Biochemist: How does a small protein grip a site that combines greasy side chains, exposed strand backbone and scattered charges?

Structural biologist: It must cover the hydrocarbon while giving buried polar groups partners. Here the target is a bacterial type 1 glutamine amidotransferase domain-containing protein. All structures and binding effects we discuss are computed predictions, not laboratory measurements.

Biochemist: The target sequence is MFSIFFFFRSDDVNARYWNDDAFRNKLSHTLKLSEAKSDDYSSVLFVGGHGTMWDFPDSPDVQRIIRELYEANKPVAAVCHGPAALVNATLSDGRYLVEGKRVAAFTDAEERAVKLAEVVPFLLETTLKSRGAHHQAAGEWQPLTVVDGNLITGQNPQSATGVGEALRDKLNG

The starting 63-residue minibinder is MYEIRLEREGDEIHIYVRKKDGPLILKLVDPSVILLLKDEDVKYMDAIIEVAKIILKIEYGLN

Structure prediction before any mutation:
Amino acid sequence: MFSIFFFFRSDDVNARYWNDDAFRNKLSHTLKLSEAKSDDYSSVLFVGGHGTMWDFPDSPDVQRIIRELYEANKPVAAVCHGPAALVNATLSDGRYLVEGKRVAAFTDAEERAVKLAEVVPFLLETTLKSRGAHHQAAGEWQPLTVVDGNLITGQNPQSATGVGEALRDKLNG
Amino acid sequence: MYEIRLEREGDEIHIYVRKKDGPLILKLVDPSVILLLKDEDVKYMDAIIEVAKIILKIEYGLN
């Protein structure tokens, strides 16, 4: 059974559900992130989408979940724009989680290629570097997954398989 | 085996995940997804990866 949280602007109760009680029951058991207890989980995966650039960086619940899982020696994974969740996450000593870590994320070049560099609230690659991350990149739209201990990051949509496989290996190891 | 179906309904993207011959497991609407996983969810990782690939493919329109 999957435990899934929706994190996009709001829990959209206007989503159309036809008369399917099983479907509605599964959605009604989706927890808000504020109610999630890290002790109940083994890992987190932040899937991208440009919306994450607005929703994730300043979310206290995102920062809490990341810190608690990471400091409990549990994997924290993110792909594409999902690393926006990491830019402001700190450890209990006040340092940024990403400081000194090898990471991948949607690159400044890829952001310019999709013509959104002047639209997003910040450039993800540049911001991660400003937090002390050792940013790594493949070419535009080329897959890259970076594993640094329990931190698993992927550059772009093409990297989703690599991130998921690395996460599975970590959880089985 | 999982079935993953995508539907565009107006301005919304709907993704349905179902075990073959089983009930609907989840539906996503305009996803930007945080997935919190338990130990028992590892057996579903292939389905999780496929859902993530579909979300990202739709969100970025790269193909």

The first variant changes the binder's K to E at position 27, D to V at 41, I to V at 49 and L to V at 56. What happens?

Structural biologist: It is a far poorer predicted binder, with no reliable placement. Originally, the binder's fourth strand pairs with target backbone, while its helix lays I49 against target T161 and G164, and L56 against V47, V79 and P157. Shortening both may leave gaps, though neither is tested alone.

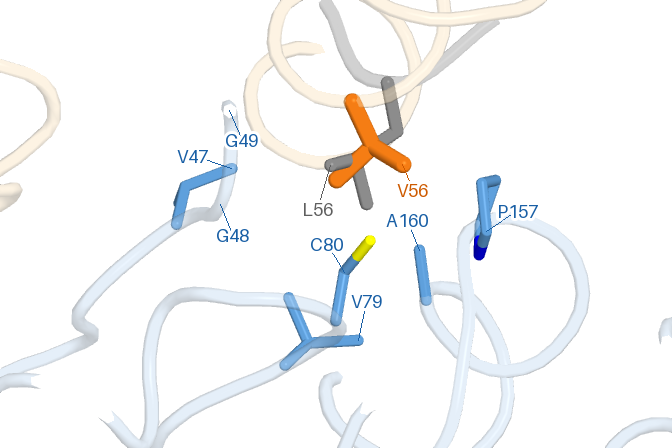
L to V at position 56, with the old side chain gray, the new one orange, and target residues including V47, V79 and P157 blue. These views use one predicted model apiece and draw its polar contacts as dashes; the description keeps to bonds found in a majority of the models.

Biochemist: What about M to A at position 45 and I to V at 48, both helical?

Structural biologist: The modelled interaction gets weaker, and the pose becomes uncertain. Binder M45 covers target G164, L167 and R168, a reach alanine lacks. I48 only grazes the target, making methionine the likelier loss.

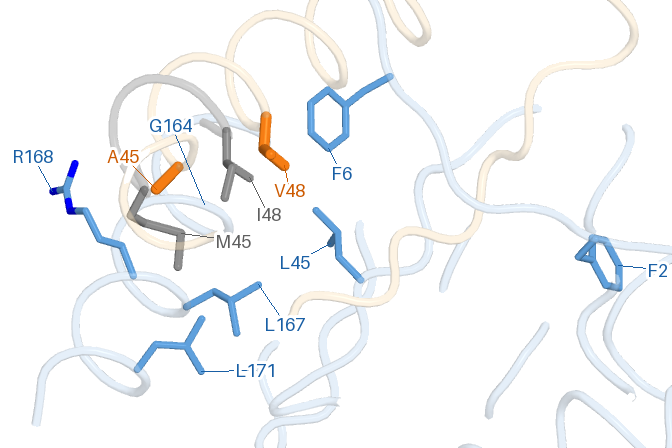
M to A at position 45 and I to V at 48, near target L45, L167 and R168.

Biochemist: Try I to R at position 25, K to V at 27, I to P at 34 and Y to E at 44.

Structural biologist: It scores level with the start, which stays. In the fourth strand, position 34 trades target F56 for L33 and keeps F46. Neighboring binder V33 loses its backbone bond to target V47, apparently tolerably.

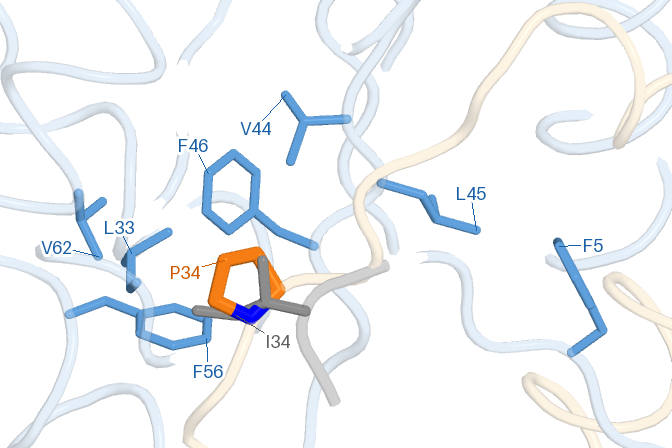
I to P at position 34, beside target L33, F46 and F56.

Biochemist: And L to F at position 24, L to Q at 26, D to S at 39 and L to F at 56?

Structural biologist: Predicted affinity holds steady, so the start remains. Binder F56 keeps leucine's partners and adds target A160, suggesting room for a larger hydrophobe. Binder S39 retains only the backbone bond to target S42.

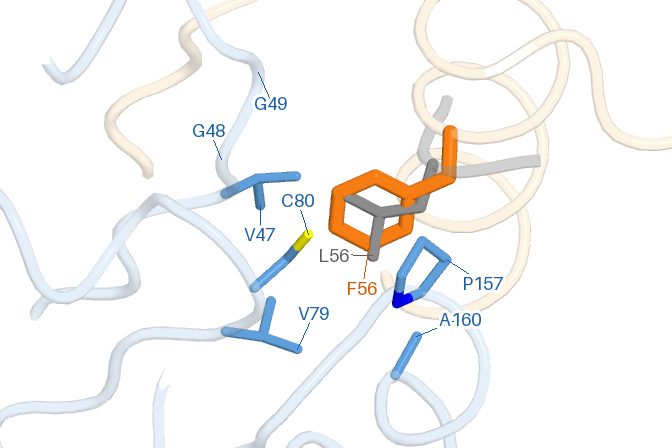
L to F at position 56, among target V47, V79, P157 and A160.

Biochemist: What does L to P at position 37 do alone?

Structural biologist: It makes a better predicted binder, now the running best. This loop residue gives up backbone bonds to target S42 and S43, but the pose shifts: binder S32 pairs with target V47, and binder V33 meets F46 and F56. Proline, rigid and lacking an amide hydrogen, may favor this new strand alignment.

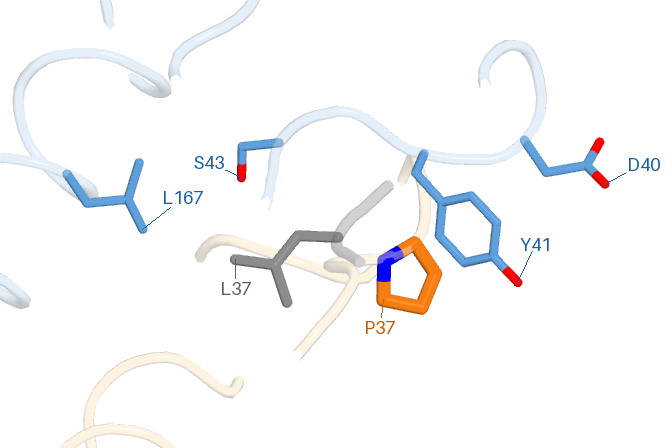
L to P at position 37, near target D40, Y41 and S43.

Biochemist: Add R to Y at position 5, L to V at 6, E to K at 59 and Y to V at 60?

Structural biologist: The modelled interaction strengthens, and all four carry forward. The contacts don't explain why. At the helix end, binder V60 loses tyrosine's hydrogen bonds to target G49 and H81, K59 still touches G49, and positions 5 and 6 make no lasting contact.

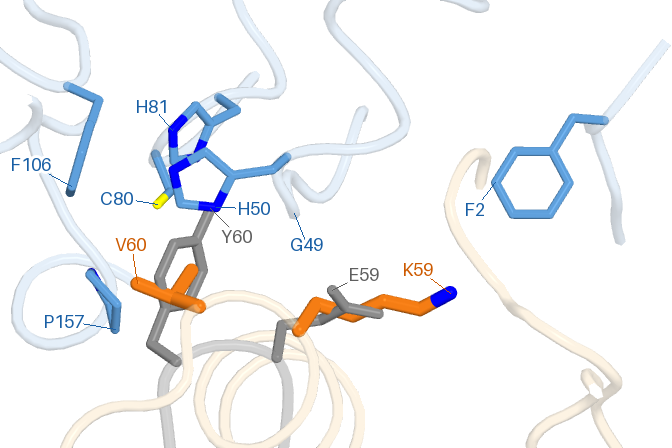
Y to V at position 60 and E to K at 59, near target G49, H81 and P157.

Biochemist: How about I to S at position 25, D to N at 30, E to F at 40 and Y to D at 44?

Structural biologist: Expected affinity is essentially unchanged, and none is kept. These positions look peripheral: 40 leaves target R9 to brush L171, while 25 and 44 lose only glancing contacts.

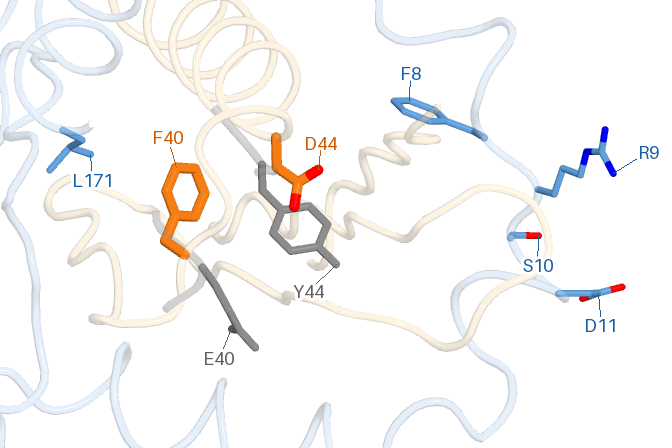
Y to D at position 44 and E to F at 40, near target F8, R9 and L171.

Biochemist: And just S to T at position 32?

Structural biologist: It ties with the running best in the predictions, so serine stays. Both keep this loop's backbone bond to target V47 and touch F56. Threonine, one methyl larger, also reaches T52, without evident benefit.

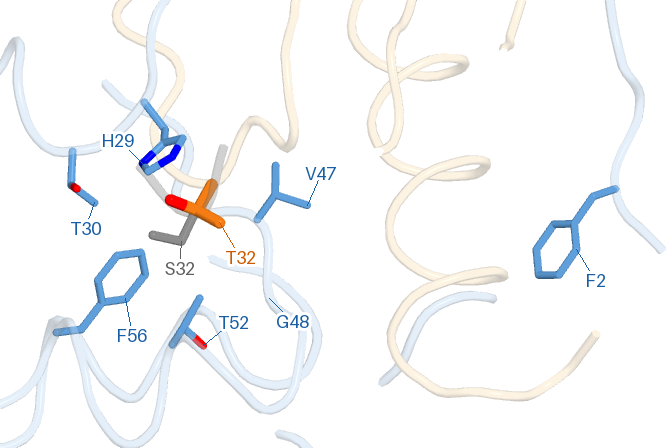
S to T at position 32, beside target V47, T52 and F56.

Biochemist: Suppose we make Y to F at position 44 and V to Y at 60.

Structural biologist: That is expected to enhance affinity, and becomes the running best. Binder Y60 again lies against target H50, C80 and P157, hydrogen bonding to H81 and the G49 backbone. Since binder F44 makes no persistent contact, tyrosine is the likelier contributor.

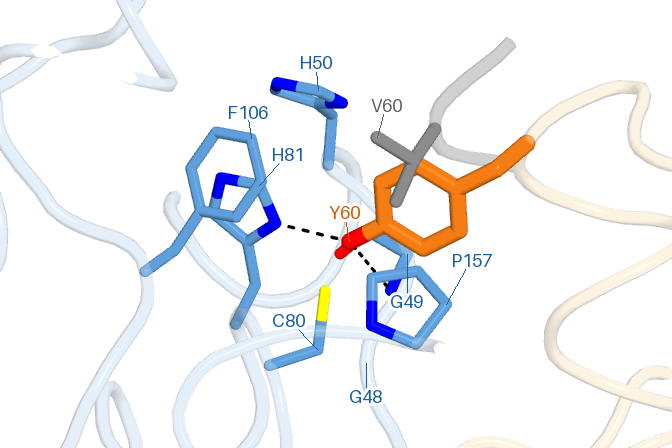
V to Y at position 60, among target G49, H50, H81 and P157.

Biochemist: Then V to I at position 29, S to T at 32, I to S at 48 and K to Y at 53?

Structural biologist: It scores far below the running best. Binder Y53 settles against target P157 and A160, while binder I49 loses T161 and E165. Threonine was neutral alone, so the bulky ring or polar S48 may unsettle the helix.

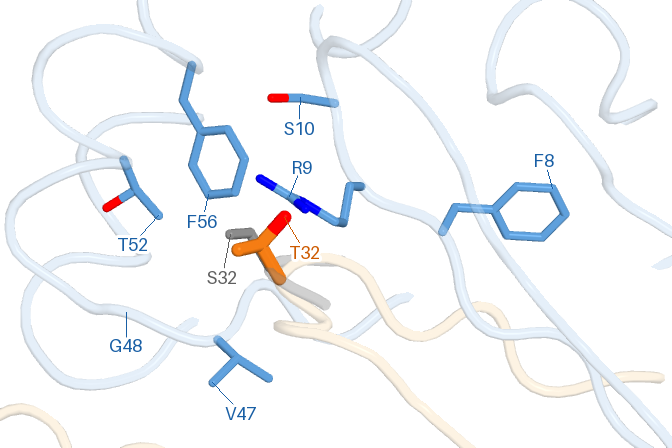
S to T at position 32, with target V47, T52 and F56.

Biochemist: What of I to R at position 25, S to T at 32, E to Q at 50 and A to E at 52?

Structural biologist: The modelled interaction gets stronger, and we keep all four. In the helix, binder E52 reaches target L45, V79 and A160, where alanine made only light contact. Its methylenes may fill space, although burying a carboxylate usually costs energy. Binder T32 again adds target T52, and K53 gains a hydrogen bond to target T161. No single change earns the credit.

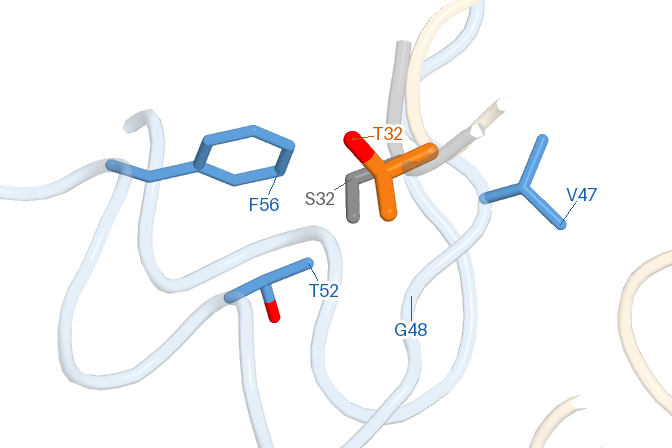
S to T at position 32, near target V47, G48, T52 and F56.

Biochemist: Take L to S at position 24, K to R at 38, Y to F at 60 and L to M at 62.

Structural biologist: That is a much poorer predicted binder. Binder F60 gains target F106 and W141 but, without a hydroxyl, loses the bonds to G49 and H81. The other three keep their partners. Still, valine at 60 appeared in an improved variant, so the lost bonds may not explain everything.

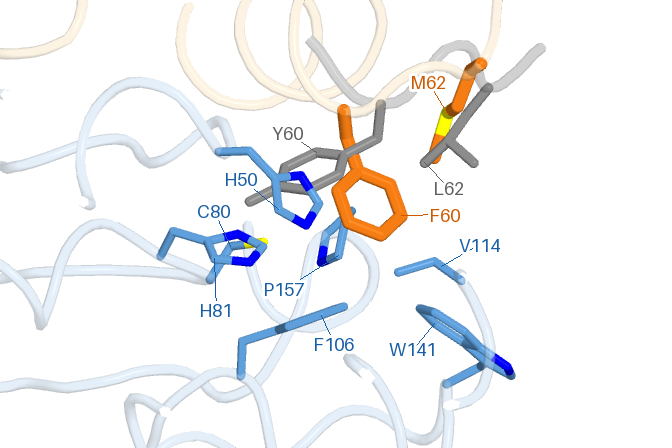
Y to F at position 60 and L to M at 62, near target H81, W141 and P157.

Biochemist: What follows from Y to H at position 5, K to P at 27, L to S at 35 and L to Q at 56?

Structural biologist: Expected affinity falls sharply, and no dependable pose emerges. Binder L35 normally nestles among target L33, Y41, V44 and I65, and L56 against V47 and P157. Polar replacements probably suit neither patch, and proline may disrupt the third strand.

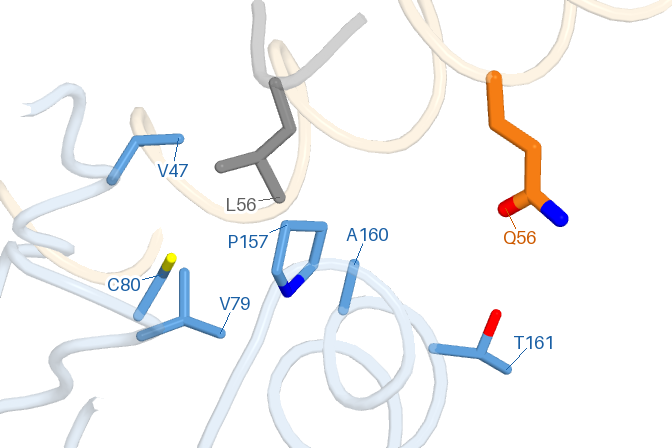
L to Q at position 56, overlaid on the earlier pose near target V47, V79 and P157.

Biochemist: And reverting Y to R at position 5, V to L at 6, T to S at 32 and Q to E at 50?

Structural biologist: It scores below the running best. In the first strand, position 6 loses its backbone pairing with target F6. Binder R5 touches target W18 and F23 but approaches the similarly charged R24. Either could contribute.

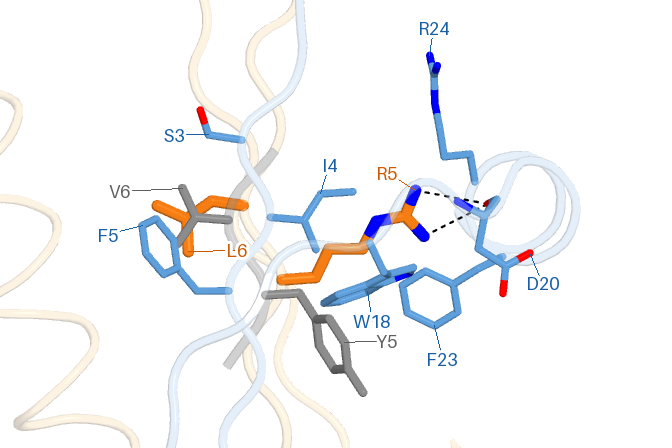
Y to R at position 5 and V to L at 6, near target W18, F23 and R24.

Biochemist: Consider E to V at position 7, L to E at 24, I to V at 34 and L to R at 56.

Structural biologist: The modelled interaction is far weaker, with no trustworthy pose. Valine cannot reproduce binder E7's hydrogen bond to target S3, and positions 24 and 56 bring charges to hydrophobic partners, target L27 and V47 respectively. The blame may be shared.

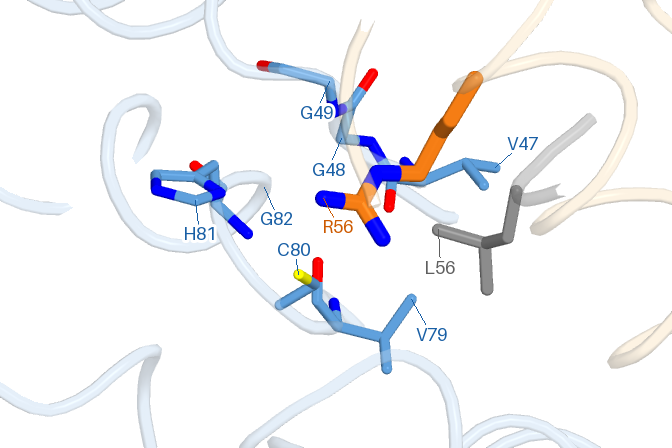
L to R at position 56, overlaid on the earlier pose near target V47, V79 and C80.

Biochemist: Does E to Q at position 9 matter?

Structural biologist: Predicted binding barely moves, so glutamate stays. This first-strand residue only brushes target R24, and losing its charge and that contact seems immaterial.

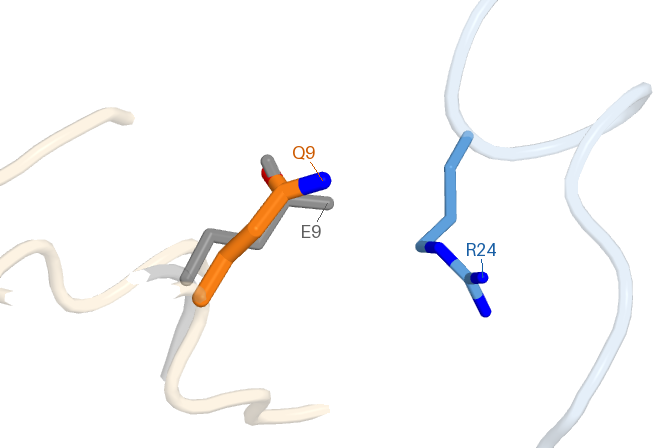
E to Q at position 9, with target R24.

Biochemist: What about V to P at position 29, T to S at 32, E to R at 40 and K to N at 59?

Structural biologist: These are expected to reduce affinity greatly, despite new hydrogen bonds from binder R40 and N59 to target L171 and G48. Binder P29 moves from target T30 to L31 and K32. Proline might distort the third strand, but the contacts give no clear cause.

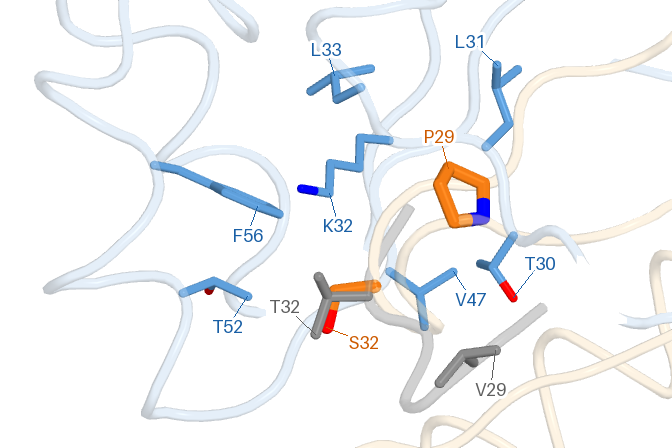
T to S at position 32 and V to P at 29, near target T30, L31 and V47.

Biochemist: And Y to K at position 5, I to V at 34, L to Y at 36 and E to M at 52?

Structural biologist: It is a poorer predicted binder. The fourth strand keeps its backbone bonds, but binder V34 loses packing against target L45 and V47, and Y36 swaps S43 and L167 for L171. That looser fit may outweigh binder M52's added contact with V47.

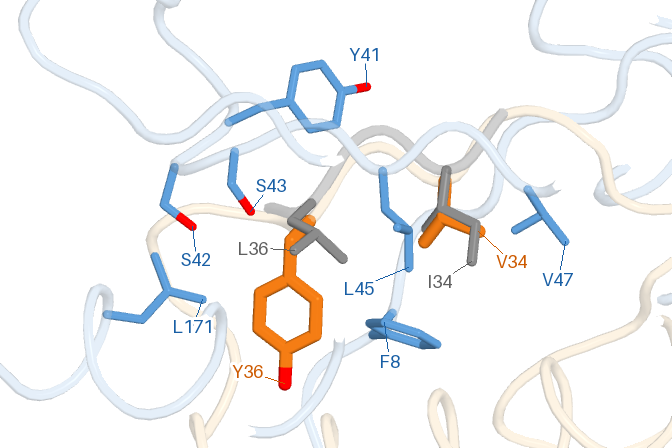
L to Y at position 36 and I to V at 34, near target L45, V47 and L171.

Biochemist: Which design comes out on top?

Structural biologist: The running best that introduced E52, which scores far above the start and has a confidently predicted interface: MYEIYVEREGDEIHIYVRKKDGPLRLKLVDPTVILLPKDEDVKFMDAIIQVEKIILKIKYGLN

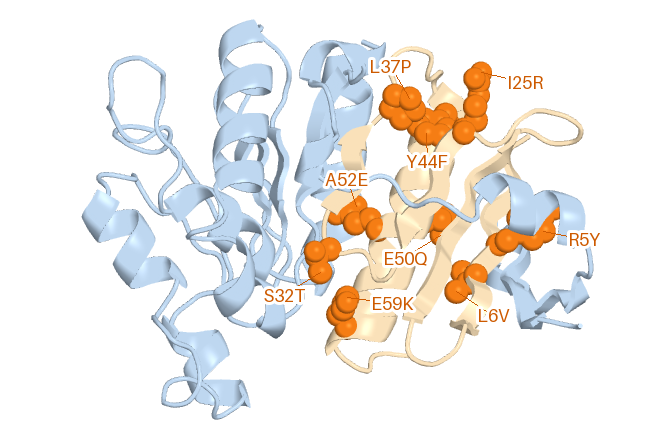
The final complex, with the target pale blue, the binder pale orange and side chains differing from the start as orange spheres.

Biochemist: So what does this target want?

Structural biologist: The predictions favor backbone pairing along target S42 to V47, with hydrophobic binder residues at 33 to 36 and proline at 37, the only change that helps in isolation. They also favor V6 pairing with target F6. On the helix, they favor long hydrophobes at 45 and 49, D46 opposite target R168, leucine or perhaps phenylalanine at 56, and tyrosine at 60 reaching target G49 and H81. Small or polar replacements at 35, 45 and 56, and prolines in the third strand, look best avoided, though that evidence comes from combined changes.